Designing a Small Helical Binder for a Hymenobacter DUF2147 Protein

How does a small protein hold a surface that is greasy in one place and positively charged in the next? That is the problem here. The target is a DUF2147 domain-containing protein from the bacterium Hymenobacter, and the site combines exposed loops rich in isoleucine, leucine and phenylalanine with strands that carry two arginines. A binder needs nonpolar side chains for the first part, negative charge for the second, and a shape that lets both work at once.

Target sequence: MKYLLLPLLLCLQALVPASAQTPLPLGIWADDTGDTHIELYRCGEQLCGRLVWLRTPADANGKPLLDEHHPDPAKRSQPLQNLTVLQNLRYNPQNDRWEDGSLYDPENGRTYSCYVAAAGKDKLEVKGYIGFSLIGRSHYWSRVK

Starting binder, 90 residues: SRKEFLLKKLKEVLKIGEKSKNPKVKELVEIIKNFLLFVIKNLDSKSEGVKETIEKMIKKIQKFAKEHQKDTEQLNELIFDIFAEVMDSQ

The binder meets the site with its helices 3 and 4. On helix 3, Q62 and K66 lie over the target's loop residues I130, F132 and L134. On helix 4, F80 sits among the target's Y112, Y129, I130 and I135, with F83 and M87 nearby. The binder's E77 and D81 form salt bridges with the target's R137, while its E85 and D88 do so with R110.

Everything below is computed: the structures are models, and each verdict on binding is read from those models, not from an experiment. Each trial changes the best design so far, and its mutations are carried forward only if the variant is predicted to bind better.

Relative to the best design so far, is the variant with N76Y, I79Y and D88A a tighter or a looser binder? Looser, and by a wide margin, according to the prediction. In the starting design, N76 hydrogen-bonds to the backbone of the target's L134 and touches I135, I79 also rests on I135, and D88 pairs with R110. The model places the variant too uncertainly for its new contacts to be read. Two large tyrosines may simply be too bulky for the space beside L134 and I135. The starting design stays the best so far.

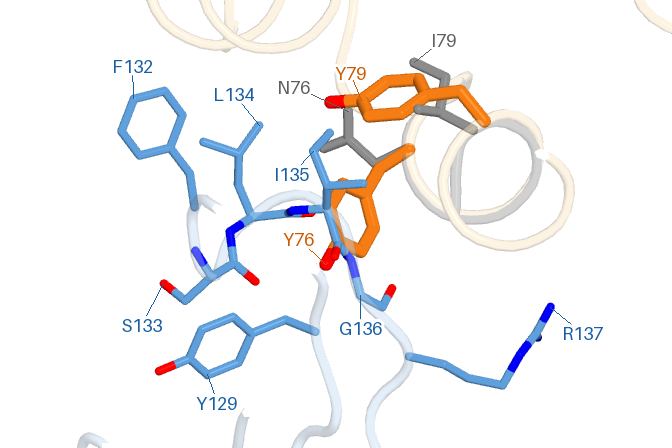
Close-up of N76Y and I79Y laid onto the earlier design's pose, with old side chains gray, new ones orange and target residues, including L134, I135 and R137, blue. Throughout, dashed lines are the polar contacts of just the one model drawn; the text goes by what most predictions agree on, which may be fewer bonds.

What happens to binding when the binder carries K66E, D81N and D88T? It probably deteriorates, and strongly. E66 still touches the target's F132 but loses L134. N81 keeps a hydrogen bond to R137 in place of D81's salt bridge, and T88 hardly reaches R110. Nearby, N76 loses its hydrogen bond and E77 its packing against R137. A likely factor is charge: asparagine and threonine are neutral, so they attract an arginine less than aspartate does. The best design so far is unchanged.

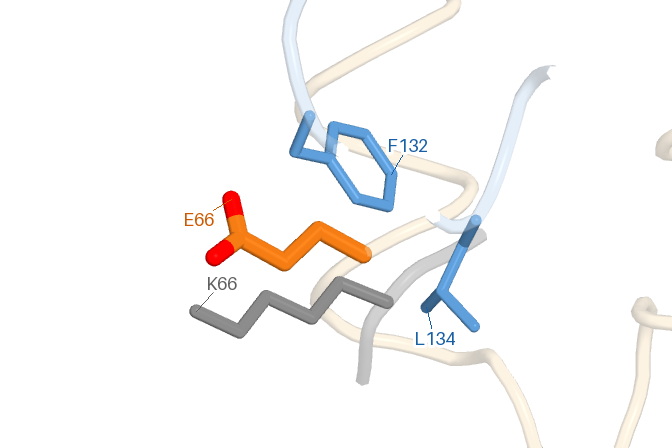
Close-up of K66E beside the target's F132 and L134.

Could I79M plus D88Q cost the binder some of its grip? Yes, the grip is predicted to loosen, plainly but not drastically. M79 still covers the target's I135, and Q88 both packs against R110 and hydrogen-bonds to it. What disappears is the salt bridge from D88, along with N76's contact with I135. Trading a charged partner for a merely polar one at R110 may explain part of the loss. These mutations are not kept.

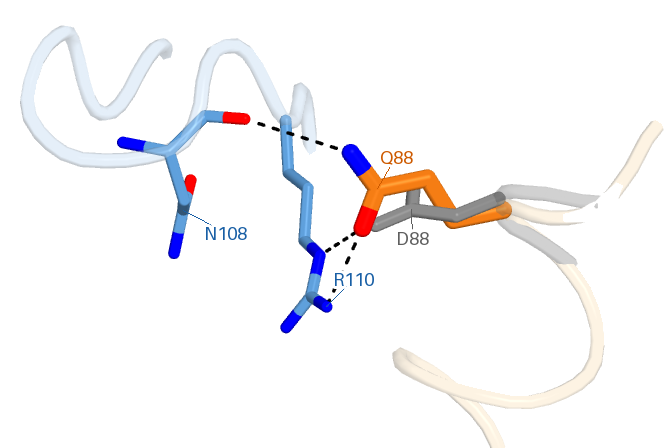
Close-up of D88Q beside the target's N108 and R110.

Could Q62V, K63N and D88S together boost the binder's affinity? No, they likely reduce it, again by a plain amount. V62 stays against the target's F132 but gives up the hydrogen bond that Q62 made to the backbone of I130. K63 had little contact to lose. S88 still lies on R110 without the salt bridge, and K66 lets go of L134. The loss of polar and charged pairing probably matters, though the trial cannot say which position counts most. The starting design remains the one to beat.

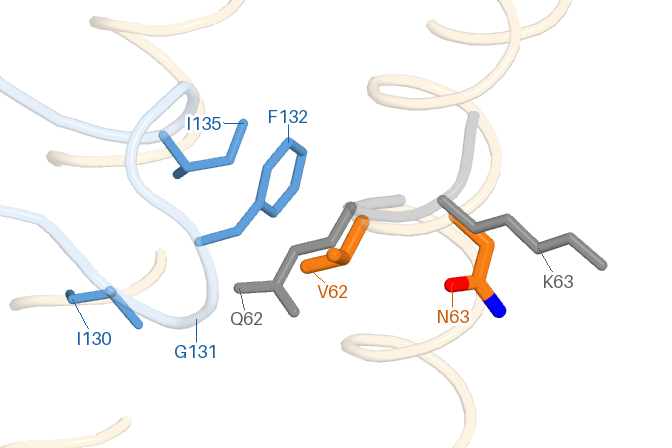
Close-up of Q62V and K63N near the target's I130, G131, F132 and I135.

With N76G, A84D and D88A, is the binder tighter or looser than the best design so far? Tighter, the prediction says, by a plain step. G76 and A88 keep only faint contacts where N76 and D88 had firm ones. D84, however, forms a salt bridge with the target's R110 and a hydrogen bond to Y112, where A84 had only packed on R110. Q62 shifts from F132 to I135, K66 loses L134, and F80 loses G128. The new acid probably makes up for the one removed at position 88, but the three mutations came together and share the credit. All three are carried forward.

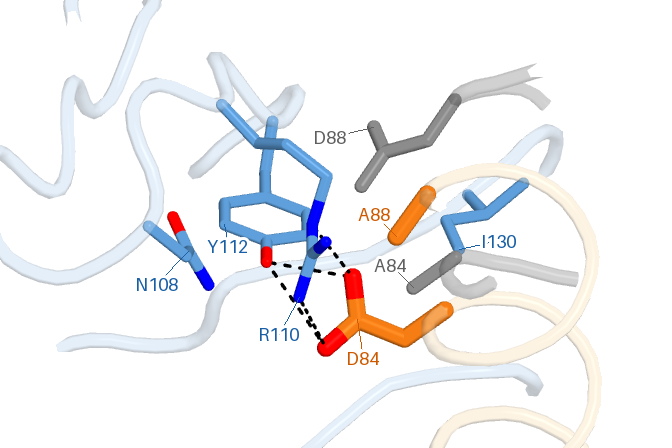
Close-up of A84D and D88A near the target's N108, R110, Y112 and I130.

What happens to binding when K66E, F83W and M87F are added? It probably deteriorates badly. E66 keeps its contact with the target's F132. W83 holds on to I130 but loses I135, F87 has no lasting contact where M87 lay on I130, and Q62 also drops I135. The larger aromatic side chains may fit this nonpolar patch less well than the ones they replace. The best design so far stands.

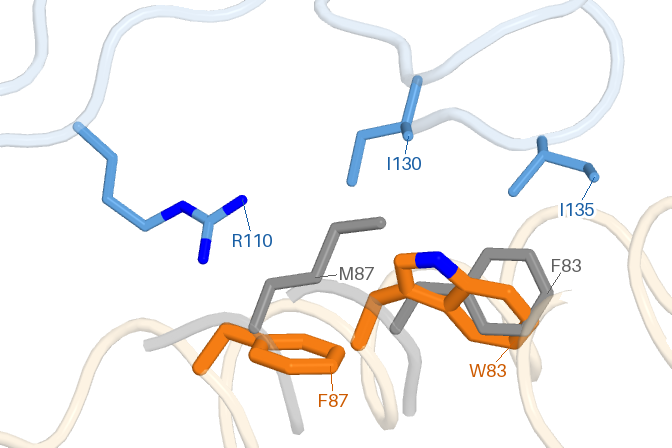
Close-up of F83W and M87F near the target's R110, I130 and I135.

Could K66P, E77R and F80Y cost the binder some of its grip? Yes, a great deal of it, by the model's reckoning. Before the change, K66 covers the target's F132, E77 pairs with R137, and F80 touches six residues from Y112 to R137. The variant's position is too uncertain to show what replaces those contacts. One plausible cause is that R77 brings a positive charge to a place where the target already has R137, and like charges repel. None of the three is kept.

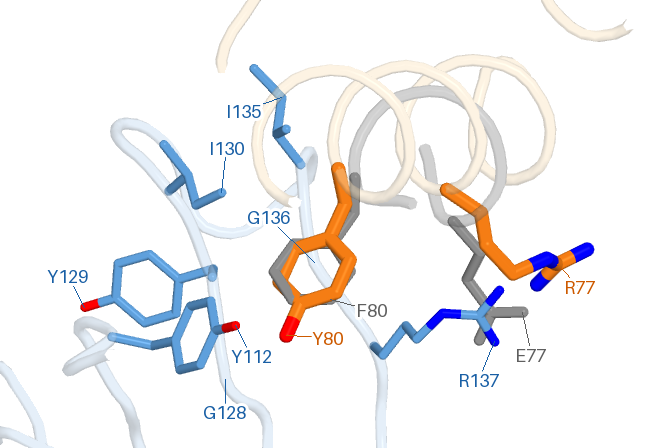
Close-up of F80Y and E77R among the target's Y112, Y129, I130, I135 and R137.

Could E77V, F80I and D84N raise affinity? No, they likely lower it by a large amount. They replace E77, which pairs with the target's R137; F80, the aromatic side chain at the center of the contact; and D84, which serves R110 and Y112. Here too the model offers no dependable view of the new contacts. Valine and asparagine both lack the negative charge that the arginines favor, which may be part of the trouble. The best design so far does not change.

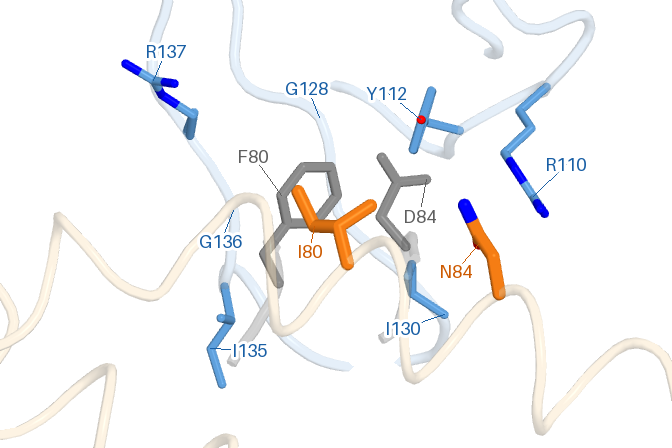
Close-up of F80I and D84N near the target's R110, Y112, I130, I135 and R137.

Does the pair G76W and D81Y make a tighter or a looser binder? Much looser, as predicted, even though both new side chains find contacts. W76 covers the target's L134 and I135, which G76 hardly met, and Y81 packs on R137 and hydrogen-bonds to it. Meanwhile E77 loses R137 altogether and Q62 loses I135. With D81 replaced and E77 displaced, R137 has lost both of its acidic partners, a probable cost that extra surface does not repay. Neither mutation is kept.

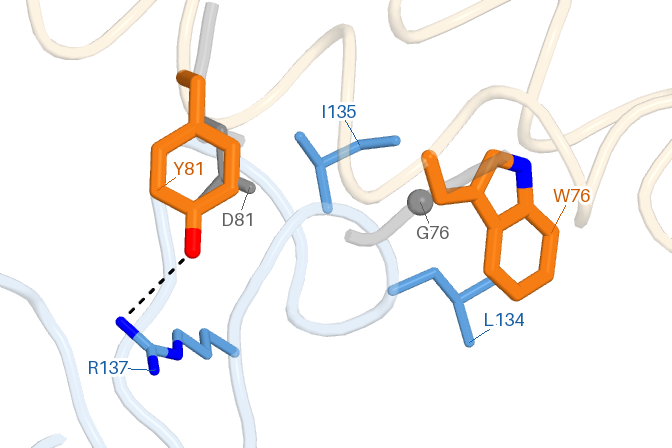
Close-up of G76W and D81Y near the target's L134, I135 and R137.

What happens when the binder carries F80E and D84V? Binding probably deteriorates sharply. F80 had filled the space among the target's Y112, Y129, I130 and I135, and D84 had paired with R110. The modelled pose is too unsure to show where E80 and V84 go. Still, a charged glutamate is an unlikely match for a largely nonpolar and aromatic pocket. The best design so far holds its place.

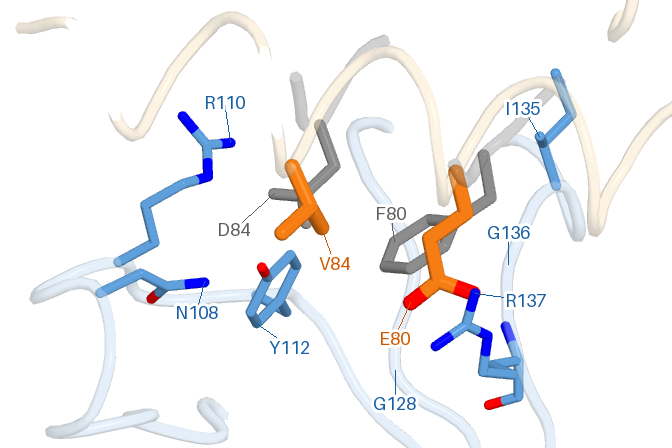
Close-up of F80E and D84V near the target's R110, Y112, I135 and R137.

Could Q69H, D81N and F83W loosen the binder's grip? Yes, and severely, the prediction suggests. H69 keeps Q69's contact with the target's L134, and N81 hydrogen-bonds to R137 instead of forming a salt bridge. W83 trades I135 for Y112. F80 gains G128 and D84 gains a salt bridge with R137, while E77 loses its own and M87 loses I130. With gains and losses this mixed, the contacts do not fully account for so large a drop. The mutations are dropped.

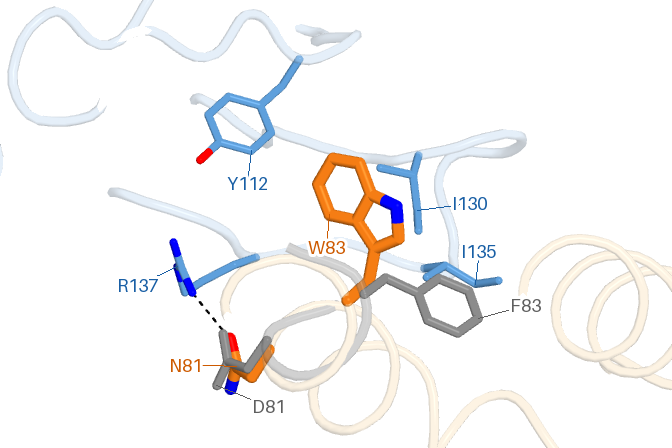
Close-up of F83W and D81N near the target's Y112, I130, I135 and R137.

Could E77N, D81S and F83Q boost binding? No, they likely weaken it greatly. N77 makes only slight contact with the target's G136, S81 keeps a hydrogen bond to R137, and Q83 scarcely meets I130, where F83 had covered both I130 and I135. Q62 also leaves I135. Both salt bridges to R137 are gone, and neutral side chains probably cannot replace that attraction. The best design so far is untouched.

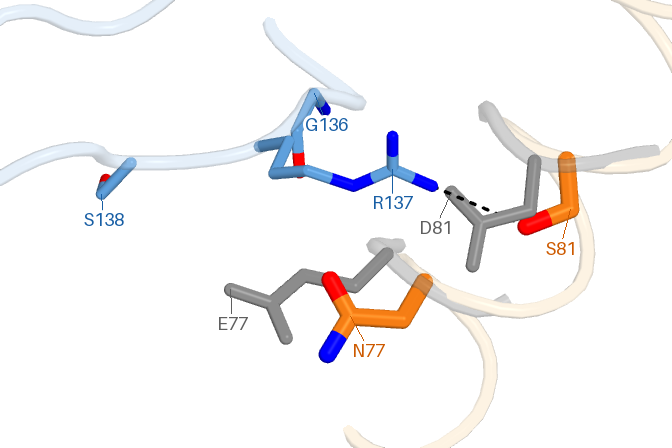
Close-up of E77N and D81S near the target's G136, R137 and S138.

Would Q62T, F80P and M87D give a tighter or a looser binder? Far looser, by prediction. The old side chains all touch nonpolar parts of the target: Q62 on I135, F80 across the central patch, M87 on I130. The variant cannot be placed reliably, so its contacts stay unknown. Proline tends to disrupt a helix, and P80 falls within helix 4, which may upset much more than one contact. Nothing is carried forward.

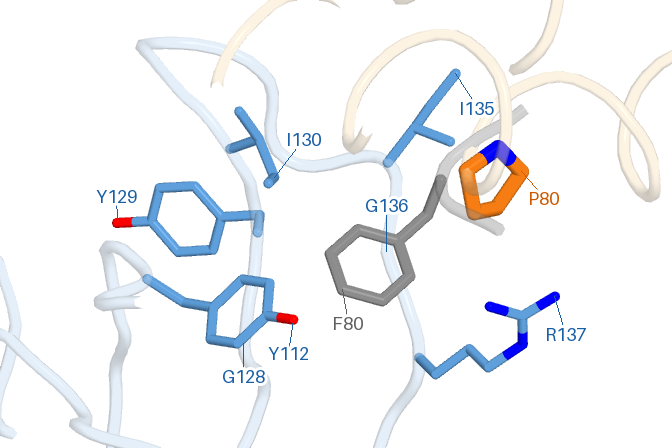
Close-up of F80P among the target's Y112, Y129, I130, I135 and R137.

What becomes of binding with A65Q, Q69M and G76A? It probably deteriorates by a large margin. A65 and G76 make only light contacts, near the target's F132, L134 and I135, and Q69 packs on L134. These look like modest changes, yet the model cannot settle on a position for the variant. Q65 is longer and more polar than alanine, which may suit this nonpolar neighborhood poorly, but the contacts do not show which mutation does the harm. The best design so far remains.

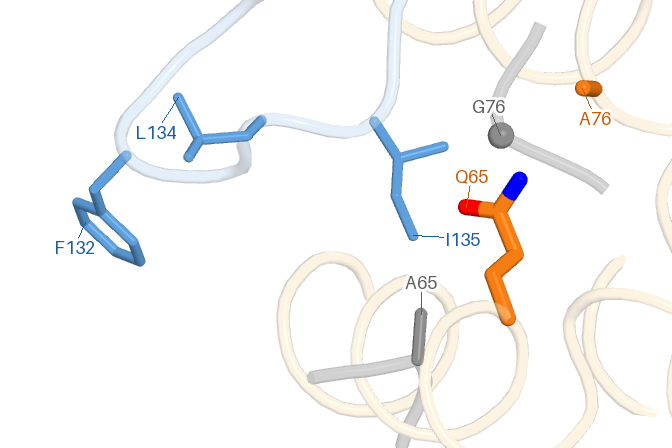
Close-up of A65Q and G76A near the target's F132, L134 and I135.

Could Q62I and H68N cost the binder any grip? No, the grip is predicted to tighten, by a plain amount. I62 keeps the contact with the target's I135 and adds G131. Position 68 lies in a loop and has no lasting contact either before or after. Q69 gains F132, while E77 loses its packing on R137 but keeps its salt bridge. A nonpolar isoleucine probably suits I135 better than glutamine does, though H68N cannot be ruled out as a contributor. Both mutations join the best design so far.

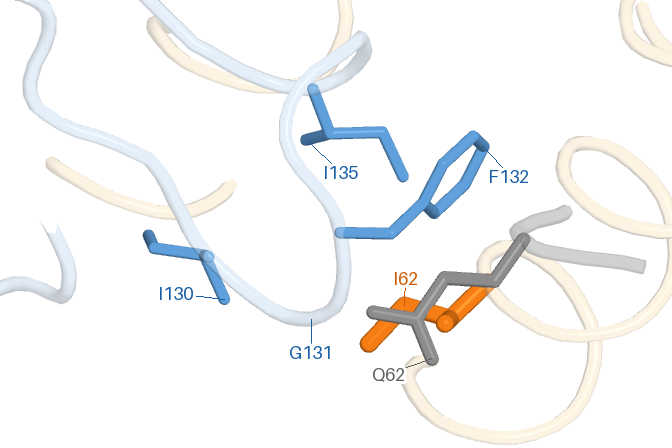
Close-up of Q62I near the target's I130, G131, F132 and I135.

Could I58M, A65V and I79L boost affinity? Yes, they likely do, by another plain step. V65 keeps A65's contact with the target's F132 and adds L134 and I135. M58 comes lightly against I130, where I58 had no steady contact, and L79 stays on I135 as I79 did. E77 packs on R137 once more. The extra nonpolar surface of valine is a reasonable explanation, but the three mutations were not tested apart. All are kept.

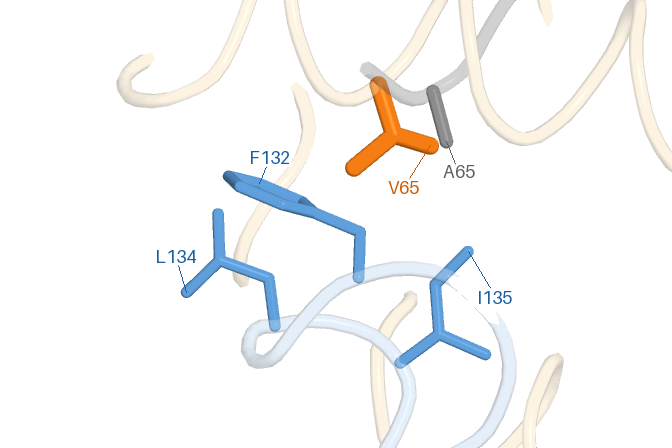
Close-up of A65V near the target's F132, L134 and I135.

The trials end there, and this variant is the best overall, predicted to bind far better than the starting design. It carries I58M, Q62I, A65V, H68N, N76G, I79L, A84D and D88A.

Final design: SRKEFLLKKLKEVLKIGEKSKNPKVKELVEIIKNFLLFVIKNLDSKSEGVKETIEKMMKKIIKFVKENQKDTEQLGELLFDIFDEVMASQ

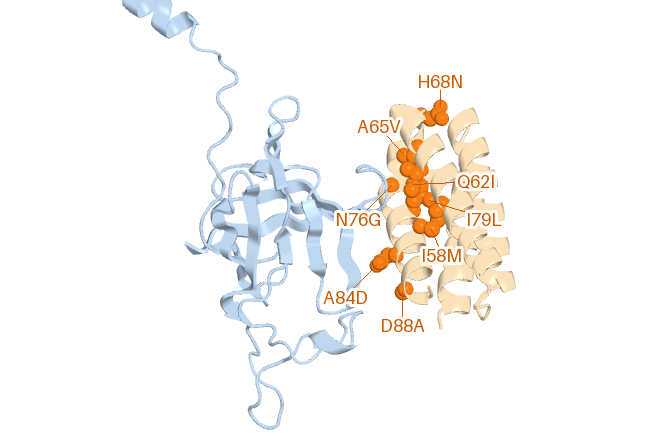
The whole final complex, with the target pale blue, the binder pale orange and the side chains that differ from the start shown as orange spheres.

What does this target want from a binder? The predictions favor a nonpolar center with acids around it. F80 is the hub, touching the target's Y112, Y129, I130, I135, G136 and R137. Tyrosine, isoleucine, glutamate and proline there all came in variants predicted to be far weaker, so phenylalanine is the safe choice, although other mutations came with each. F83 and M87 support it against I130, and replacing them fared no better.

The arginines call for negative charge. E77 and D81 face R137, and every variant that replaced either was predicted to be much weaker, even when position 81 kept a hydrogen bond. At R110, D84 appears able to take over from D88: alanine at 88 appears in the best design with D84 present, but in a much weaker variant without it.

Along helix 3, the predictions favor medium-sized nonpolar side chains, isoleucine at 62 and valine at 65, facing G131, F132, L134 and I135. Valine at 62 appeared in a weaker variant, but alongside a lost acid at 88, so it is not clearly excluded. Leucine suits position 79, and glycine is the only replacement at 76 found in an improved design. What to avoid, then, is bulky aromatics at 76, neutral or positive side chains in place of the acids facing R137, and proline within the helices. None of these mutations was tested alone, so each lesson is a well-founded starting guess, not a settled rule.